A nanobody against a thioredoxin-like protein from the Parcubacteria group

The surface this nanobody covers is a largely nonpolar patch, formed by the end of a helix and the loops beside it, with charged residues at its rim. It belongs to a thioredoxin-like fold domain-containing protein from the Parcubacteria group. All structures and binding effects here are model predictions, so experiments might show something different.

Target sequence: MAVVLQEISVPGCVDCARFKKLWVEKLSKEFSDAQFEEISAIEPEGQELVARHGIMASPGIVINGELFSVGPVNEKALREKLKRSSNNE

Starting nanobody: QVQLVESGGGSVQPGESLRLSCQASGRIFRYATMAWYRQAPGKQRELVARISANGGTDYGDSAWGRFTISRDNTRNTVYLQMTSLNVEDTAVYYCNGEFGFLNVPGFSLEYWGRGTQVTVSS

Residues are numbered sequentially along each chain, not by an antibody scheme. The binder's CDR1 loop meets the helix end at target Ala51, Arg52 and His53. Its CDR3 loop covers target Gln47 and Val50 on that helix and the following stretch from Ile55 to Ser58, and reaches across to Val10, Cys13 and Asp15. Each variant is built on the current lead, the best design so far, and its swaps are kept only if predicted binding improves.

The first variant is N103E+L109V. Binder Asn103 hydrogen-bonds to target Asp15 and the Ser58 backbone while resting on Ala57; binder Leu109 lies against target Ala41, Gln47 and Val50. Compared with the starting design, this binder shows a large loss of predicted affinity. The model cannot place it reliably. Glutamate may be repelled by target Asp15, though the shorter valine could also contribute.

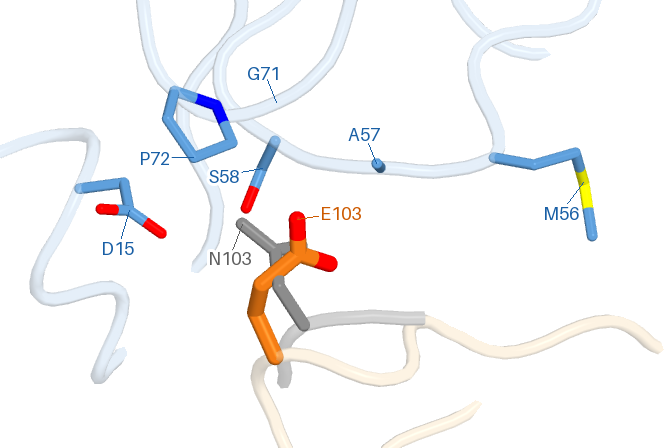
N103E, laid onto the earlier design's pose, with the old side chain gray, the new one orange and target residues including Asp15 and Ser58 blue. Each close-up shows one of several predicted models, with close polar atoms joined by dashes; the description keeps to bonds found in a majority of the models.

F101W enlarges binder Phe101, which sits among target Val10, Val50, Ile55 and Ala57. The predicted result for binding is a loss relative to the current lead. Tryptophan keeps those neighbours, adds target Met56 and hydrogen-bonds to Ser58, but binder Phe107 leaves target Pro11 and binder Tyr111 loses its hydrogen bond to target Gln47. The bigger ring probably gains its contacts by displacing the rest of the loop.

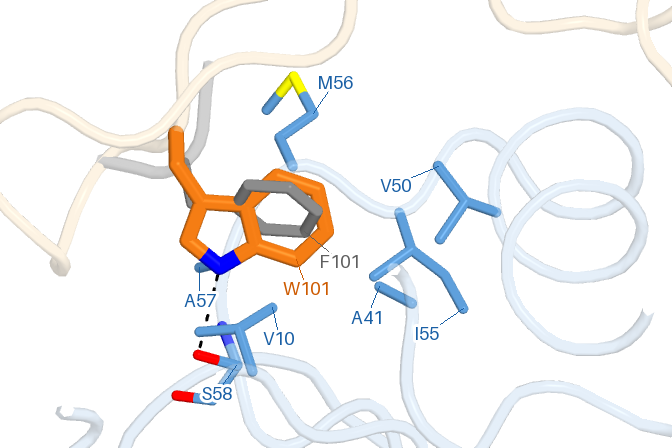
F101W among target Val10, Val50, Ile55, Ala57 and Ser58.

Y31F+L109I removes the hydroxyl from binder Tyr31, which touches target Met56, and reshapes binder Leu109, beside target Ala41, Gln47 and Val50. The variant's computed affinity is maintained. Phenylalanine still meets Met56, suggesting that the ring suffices, while isoleucine keeps the helix contacts and lets go of Ala41.

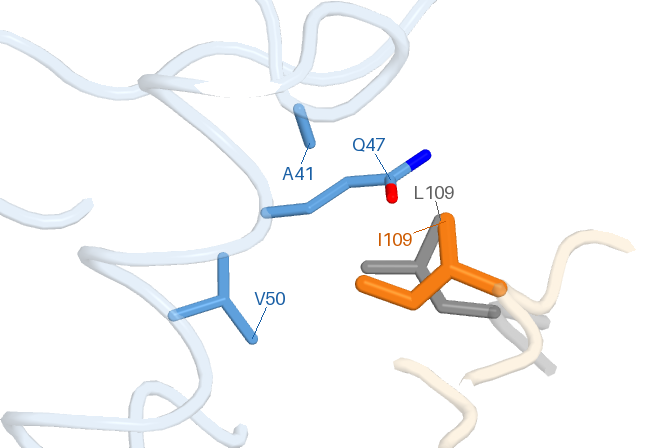
L109I beside target Ala41, Gln47 and Val50.

L102F+N103L alters adjacent binder residues. Leu102 leans on target Met56 and shares a backbone hydrogen bond with it, while Asn103 links target Asp15 and Ser58. With these swaps in place, modelled binding is far weaker than for the current lead, and no dependable bound structure emerges. Leucine is close to asparagine in size but cannot make its side-chain hydrogen bonds, a plausible cause alongside the added bulk at 102.

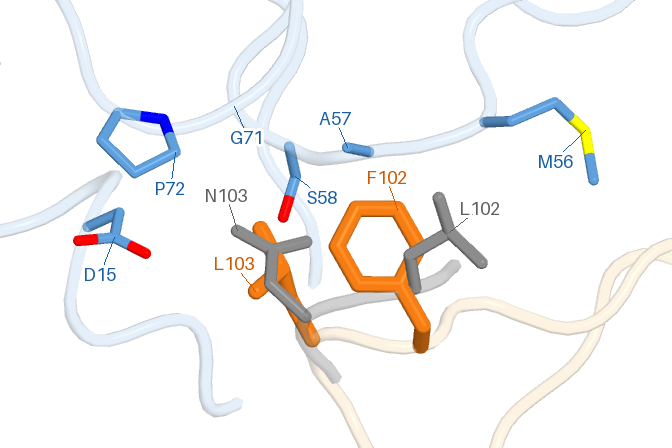
L102F+N103L, laid onto the earlier design's pose, near target Asp15, Met56 and Ser58.

F99M+L109I changes binder Phe99, which contacts target Val50 and Met56, and binder Leu109, against target Ala41, Gln47 and Val50. Carrying both, the binder is predicted to bind better, and it becomes the current lead. Methionine keeps Met56 but leaves Val50, and isoleucine retains all of leucine's partners. A flexible chain may fit at 99 more comfortably than a rigid ring, but neither swap is tested alone.

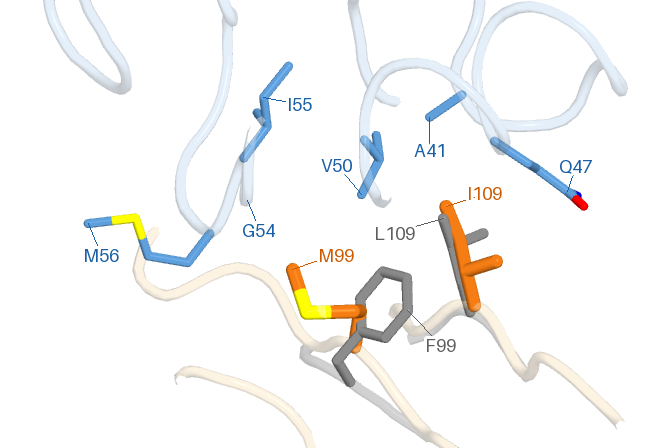
F99M+L109I with target Ala41, Gln47, Val50 and Met56.

I28F+N103I replaces binder Ile28, which touches target Ala51 and bonds to its backbone, and binder Asn103, the partner of target Asp15 and Ser58. By the model's reckoning, this is a much weaker binder than the current lead. Its position on the target is uncertain. Isoleucine at 103 would leave those polar groups without their partner, though the new ring at 28 may share the blame.

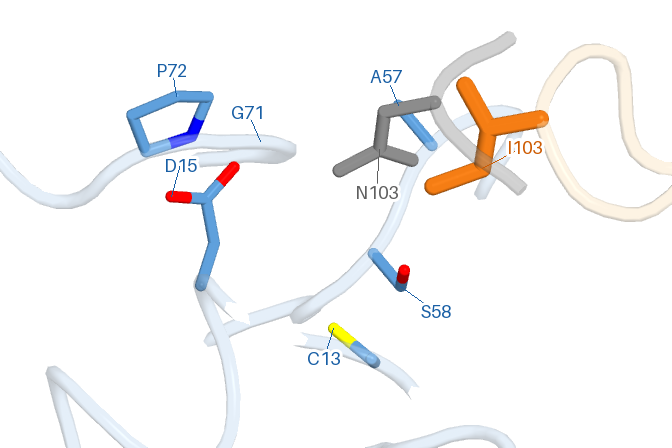
N103I near target Asp15, Ala57 and Ser58.

I28V trims a carbon from binder Ile28, next to target Ala51. Compared with the current lead, the binder shows essentially no change in predicted affinity. Valine preserves both the contact and the backbone hydrogen bond, so the extra carbon seems to add little. The lead keeps isoleucine.

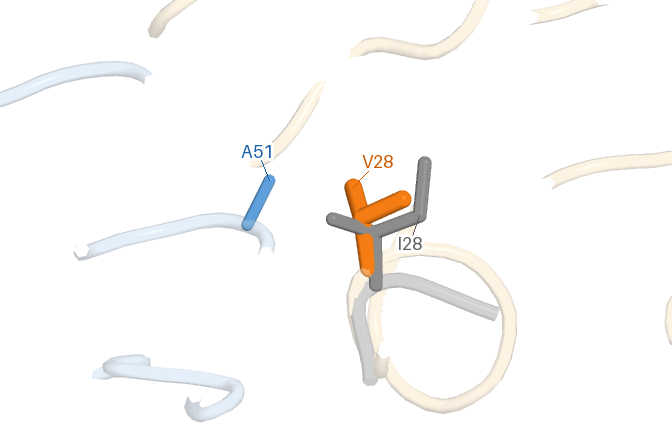
I28V beside target Ala51.

L102I+Y111W changes binder Leu102, on target Met56, and binder Tyr111, which touches target Gln47 and Ala51 and hydrogen-bonds to the Gln47 backbone. The computed result for binding is parity with the current lead. Isoleucine keeps only the backbone bond, and tryptophan only the Ala51 contact. Target Met56 trades binder Met99 for Phe101, and binder Ile109 leaves target Ala41. The lost interactions appear dispensable, or are offset as the loop shifts.

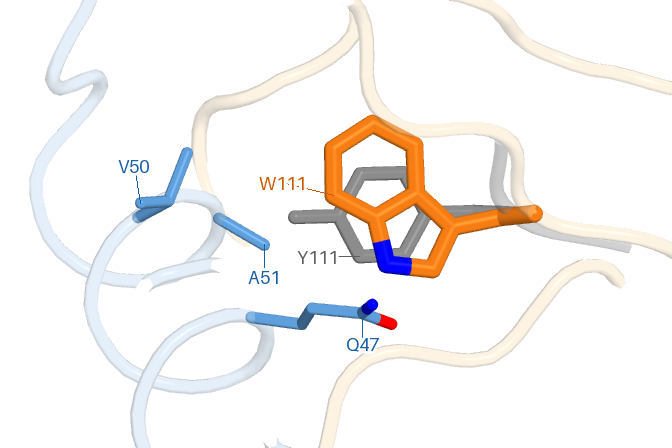
Y111W beside target Gln47, Val50 and Ala51.

N103H+F107I replaces binder Asn103, between target Asp15 and Ser58, and binder Phe107, which covers target Val10, Pro11 and Ile42. The variant's predicted affinity falls steeply. Without a trustworthy structure, its new contacts cannot be read. Histidine can form hydrogen bonds, but its ring may present them in an unsuitable geometry; the effect of shrinking residue 107 cannot be separated here.

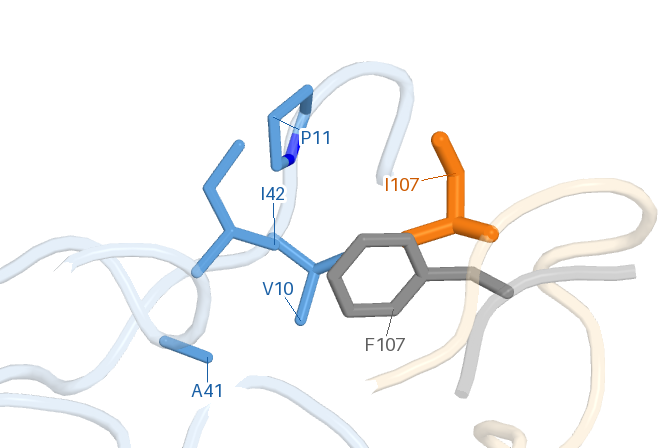
F107I near target Val10, Pro11 and Ile42.

R27Y+N103S changes binder Arg27, which lies along target Arg52 and His53 and shares a backbone bond with Ala51, and shortens binder Asn103, opposite target Asp15 and Ser58. With both in place, binding is expected to be far weaker than for the current lead. The model finds no convincing way to seat it. Serine is polar but may be too short to span asparagine's partners, and the tyrosine could carry its own cost.

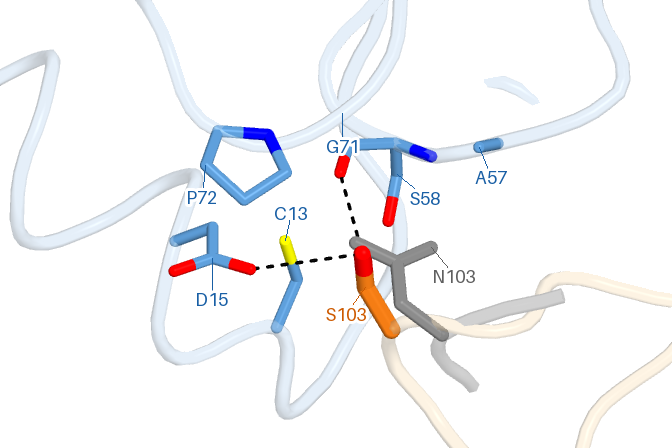
N103S near target Asp15, Ala57 and Ser58.

Y31N+N103W takes the ring from binder Tyr31, now against target Gly54 and Met56, and puts one at binder Asn103, beside target Asp15 and Ser58. Carrying these swaps, the binder is predicted to bind far worse than the current lead. The complex is too uncertain to interpret. Tryptophan may crowd a site suited to a small amide, while asparagine at 31 offers Met56 less nonpolar surface.

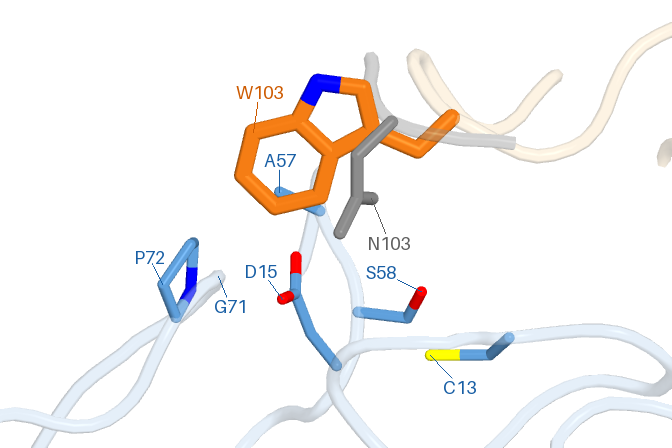
N103W near target Cys13, Asp15, Ser58 and Pro72.

L102W+N103S enlarges binder Leu102, on target Met56, and shortens binder Asn103, bonded to target Asp15 and Ser58. The model rates this a much weaker binder than the current lead and gives it no reliable placement. Serine at 103 has now fared badly with different companion swaps, which points toward the missing asparagine without proving it responsible.

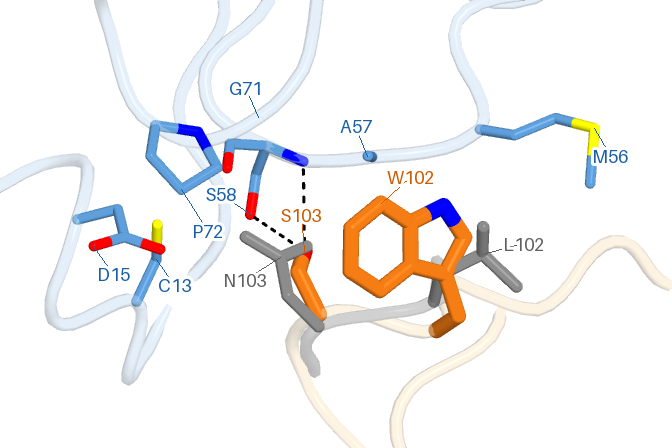
L102W+N103S near target Asp15, Met56 and Ser58.

I28Y+N103Y puts tyrosine in place of binder Ile28, on target Ala51, and binder Asn103, at target Asp15 and Ser58. Compared with the current lead, the binder shows a loss of modelled affinity. Tyr28 keeps isoleucine's interactions, but Tyr103 finds no lasting partner, and binder Val104 loses target Cys13. The damage therefore seems to centre on 103, although the contacts do not explain why it is milder than in the other variants changed there.

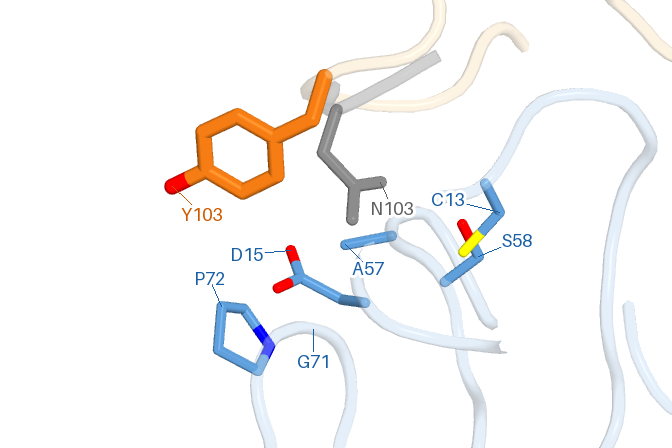
N103Y near target Cys13, Asp15 and Ser58.

L102V+V104P changes binder Leu102, on target Met56, and binder Val104, against target Val10 and Cys13. For predicted binding, the result is a loss relative to the current lead. Valine at 102 keeps only the backbone bond, proline touches only Val10, and binder Ile109 leaves target Ala41. Binder Asn103 gains backbone bonding to target Ser58 and binder Phe101 reaches target Met56, but these gains apparently cannot repay the lost nonpolar contact or proline's constraint on the loop.

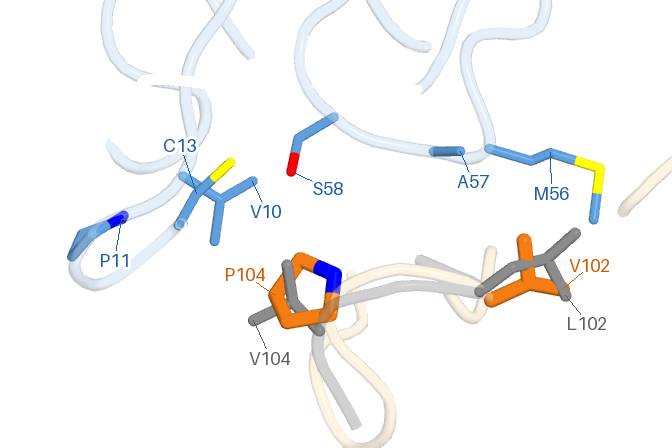
L102V+V104P with target Val10, Cys13 and Met56.

Y111L replaces binder Tyr111, which rests on target Gln47 and Ala51 and hydrogen-bonds to the Gln47 backbone. The variant's predicted affinity increases, making it the current lead. Leucine itself only grazes Ala51. Elsewhere, binder Met99 gains target Ile55, binder Phe101 gains target Ser58, and binder Ile109 trades target Ala41 and Gln47 for Ala51. Removing the large ring probably lets CDR3 settle differently, which may be worth more than a hydrogen bond at the rim.

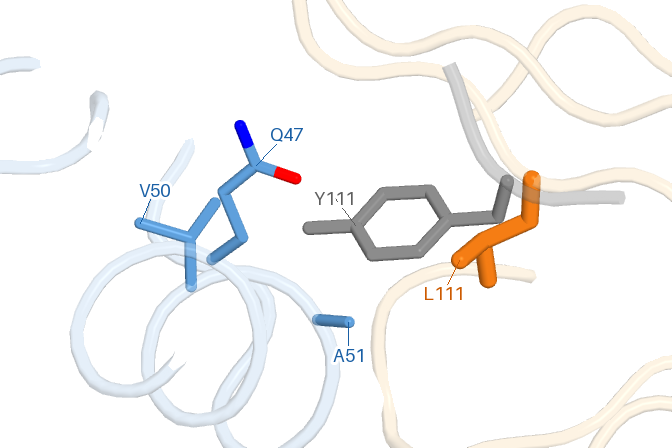
Y111L beside target Gln47, Val50 and Ala51.

N103G+I109L removes the side chain of binder Asn103, bonded to target Asp15 and Ser58, and restores leucine at binder Ile109, now on target Val50 and Ala51. With these swaps in place, computed binding is far weaker than for the current lead, and the bound arrangement is unresolved. Since the starting design accommodates Leu109, glycine is the likelier cause: it gives up the amide and may loosen the loop.

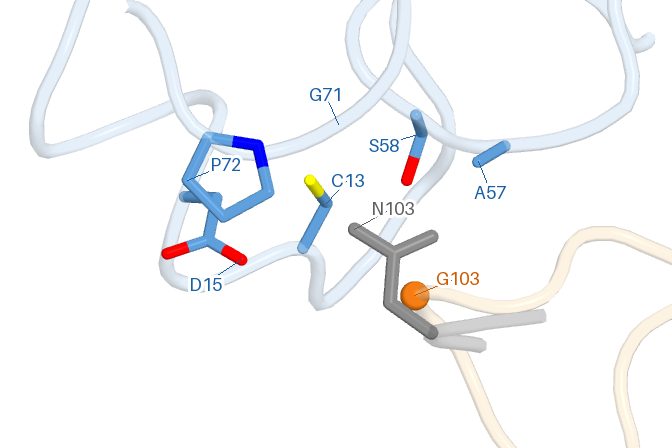
N103G near target Asp15, Ala57 and Ser58.

R27K+F107I changes binder Arg27, which lies along target Arg52 and His53 with backbone bonds to Ala51 and Arg52, and binder Phe107, now on target Val10, Ala41 and Ile42. Carrying this pair, the binder is predicted to bind better than the current lead and replaces it. Lysine keeps arginine's charge and contacts, while isoleucine retains only Val10. Binder Phe101 trades target Ile55 for Ala41, binder Ile109 regains target Gln47, and binder Met99 leaves target Gly54 and Met56. A smaller residue at 107 may make room for Phe101, but the credit belongs to the pair. The result also suggests that histidine was the main problem in N103H+F107I.

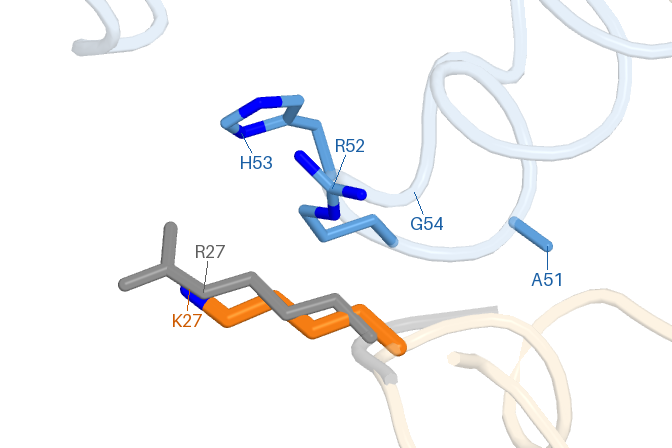
R27K beside target Ala51, Arg52 and His53.

This lead is the best design overall. It carries R27K+F99M+F107I+L109I+Y111L, has a confidently modelled interface, and is predicted to bind far better than the starting nanobody.

Final nanobody: QVQLVESGGGSVQPGESLRLSCQASGKIFRYATMAWYRQAPGKQRELVARISANGGTDYGDSAWGRFTISRDNTRNTVYLQMTSLNVEDTAVYYCNGEMGFLNVPGISIELWGRGTQVTVSS

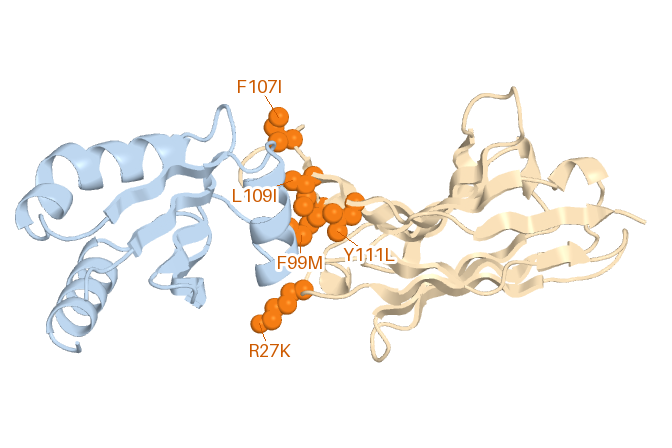
The whole final complex, with the target pale blue, the binder pale orange and the side chains that differ from the start as orange spheres.

For this target, the predictions favor a binder whose CDR3 residues 101 to 104 stay intact. Asn103 supplies a compact amide between target Asp15 and the Ser58 backbone. Every variant replacing it loses predicted affinity, although each also carries another swap. Around it, the preferred side chains are nonpolar: Phe101 among target Val10, Val50 and Ala57, Leu102 on target Met56, and Val104 against target Val10 and Cys13.

Beyond that core, the predictions favor medium-sized, nonaromatic side chains, namely binder Met99, Ile107, Ile109 and Leu111, of which only Leu111 is shown to help by itself. CDR1 holds the helix end through backbone hydrogen bonds and appears more tolerant, accepting lysine or arginine at 27, isoleucine or valine at 28, and tyrosine or phenylalanine at 31. The model argues against replacing binder Asn103, enlarging Phe101 to tryptophan, or combining valine at 102 with proline at 104. It also cautions against judging a side chain by its own contacts alone, since predicted binding here seems to follow the fit of the whole loop.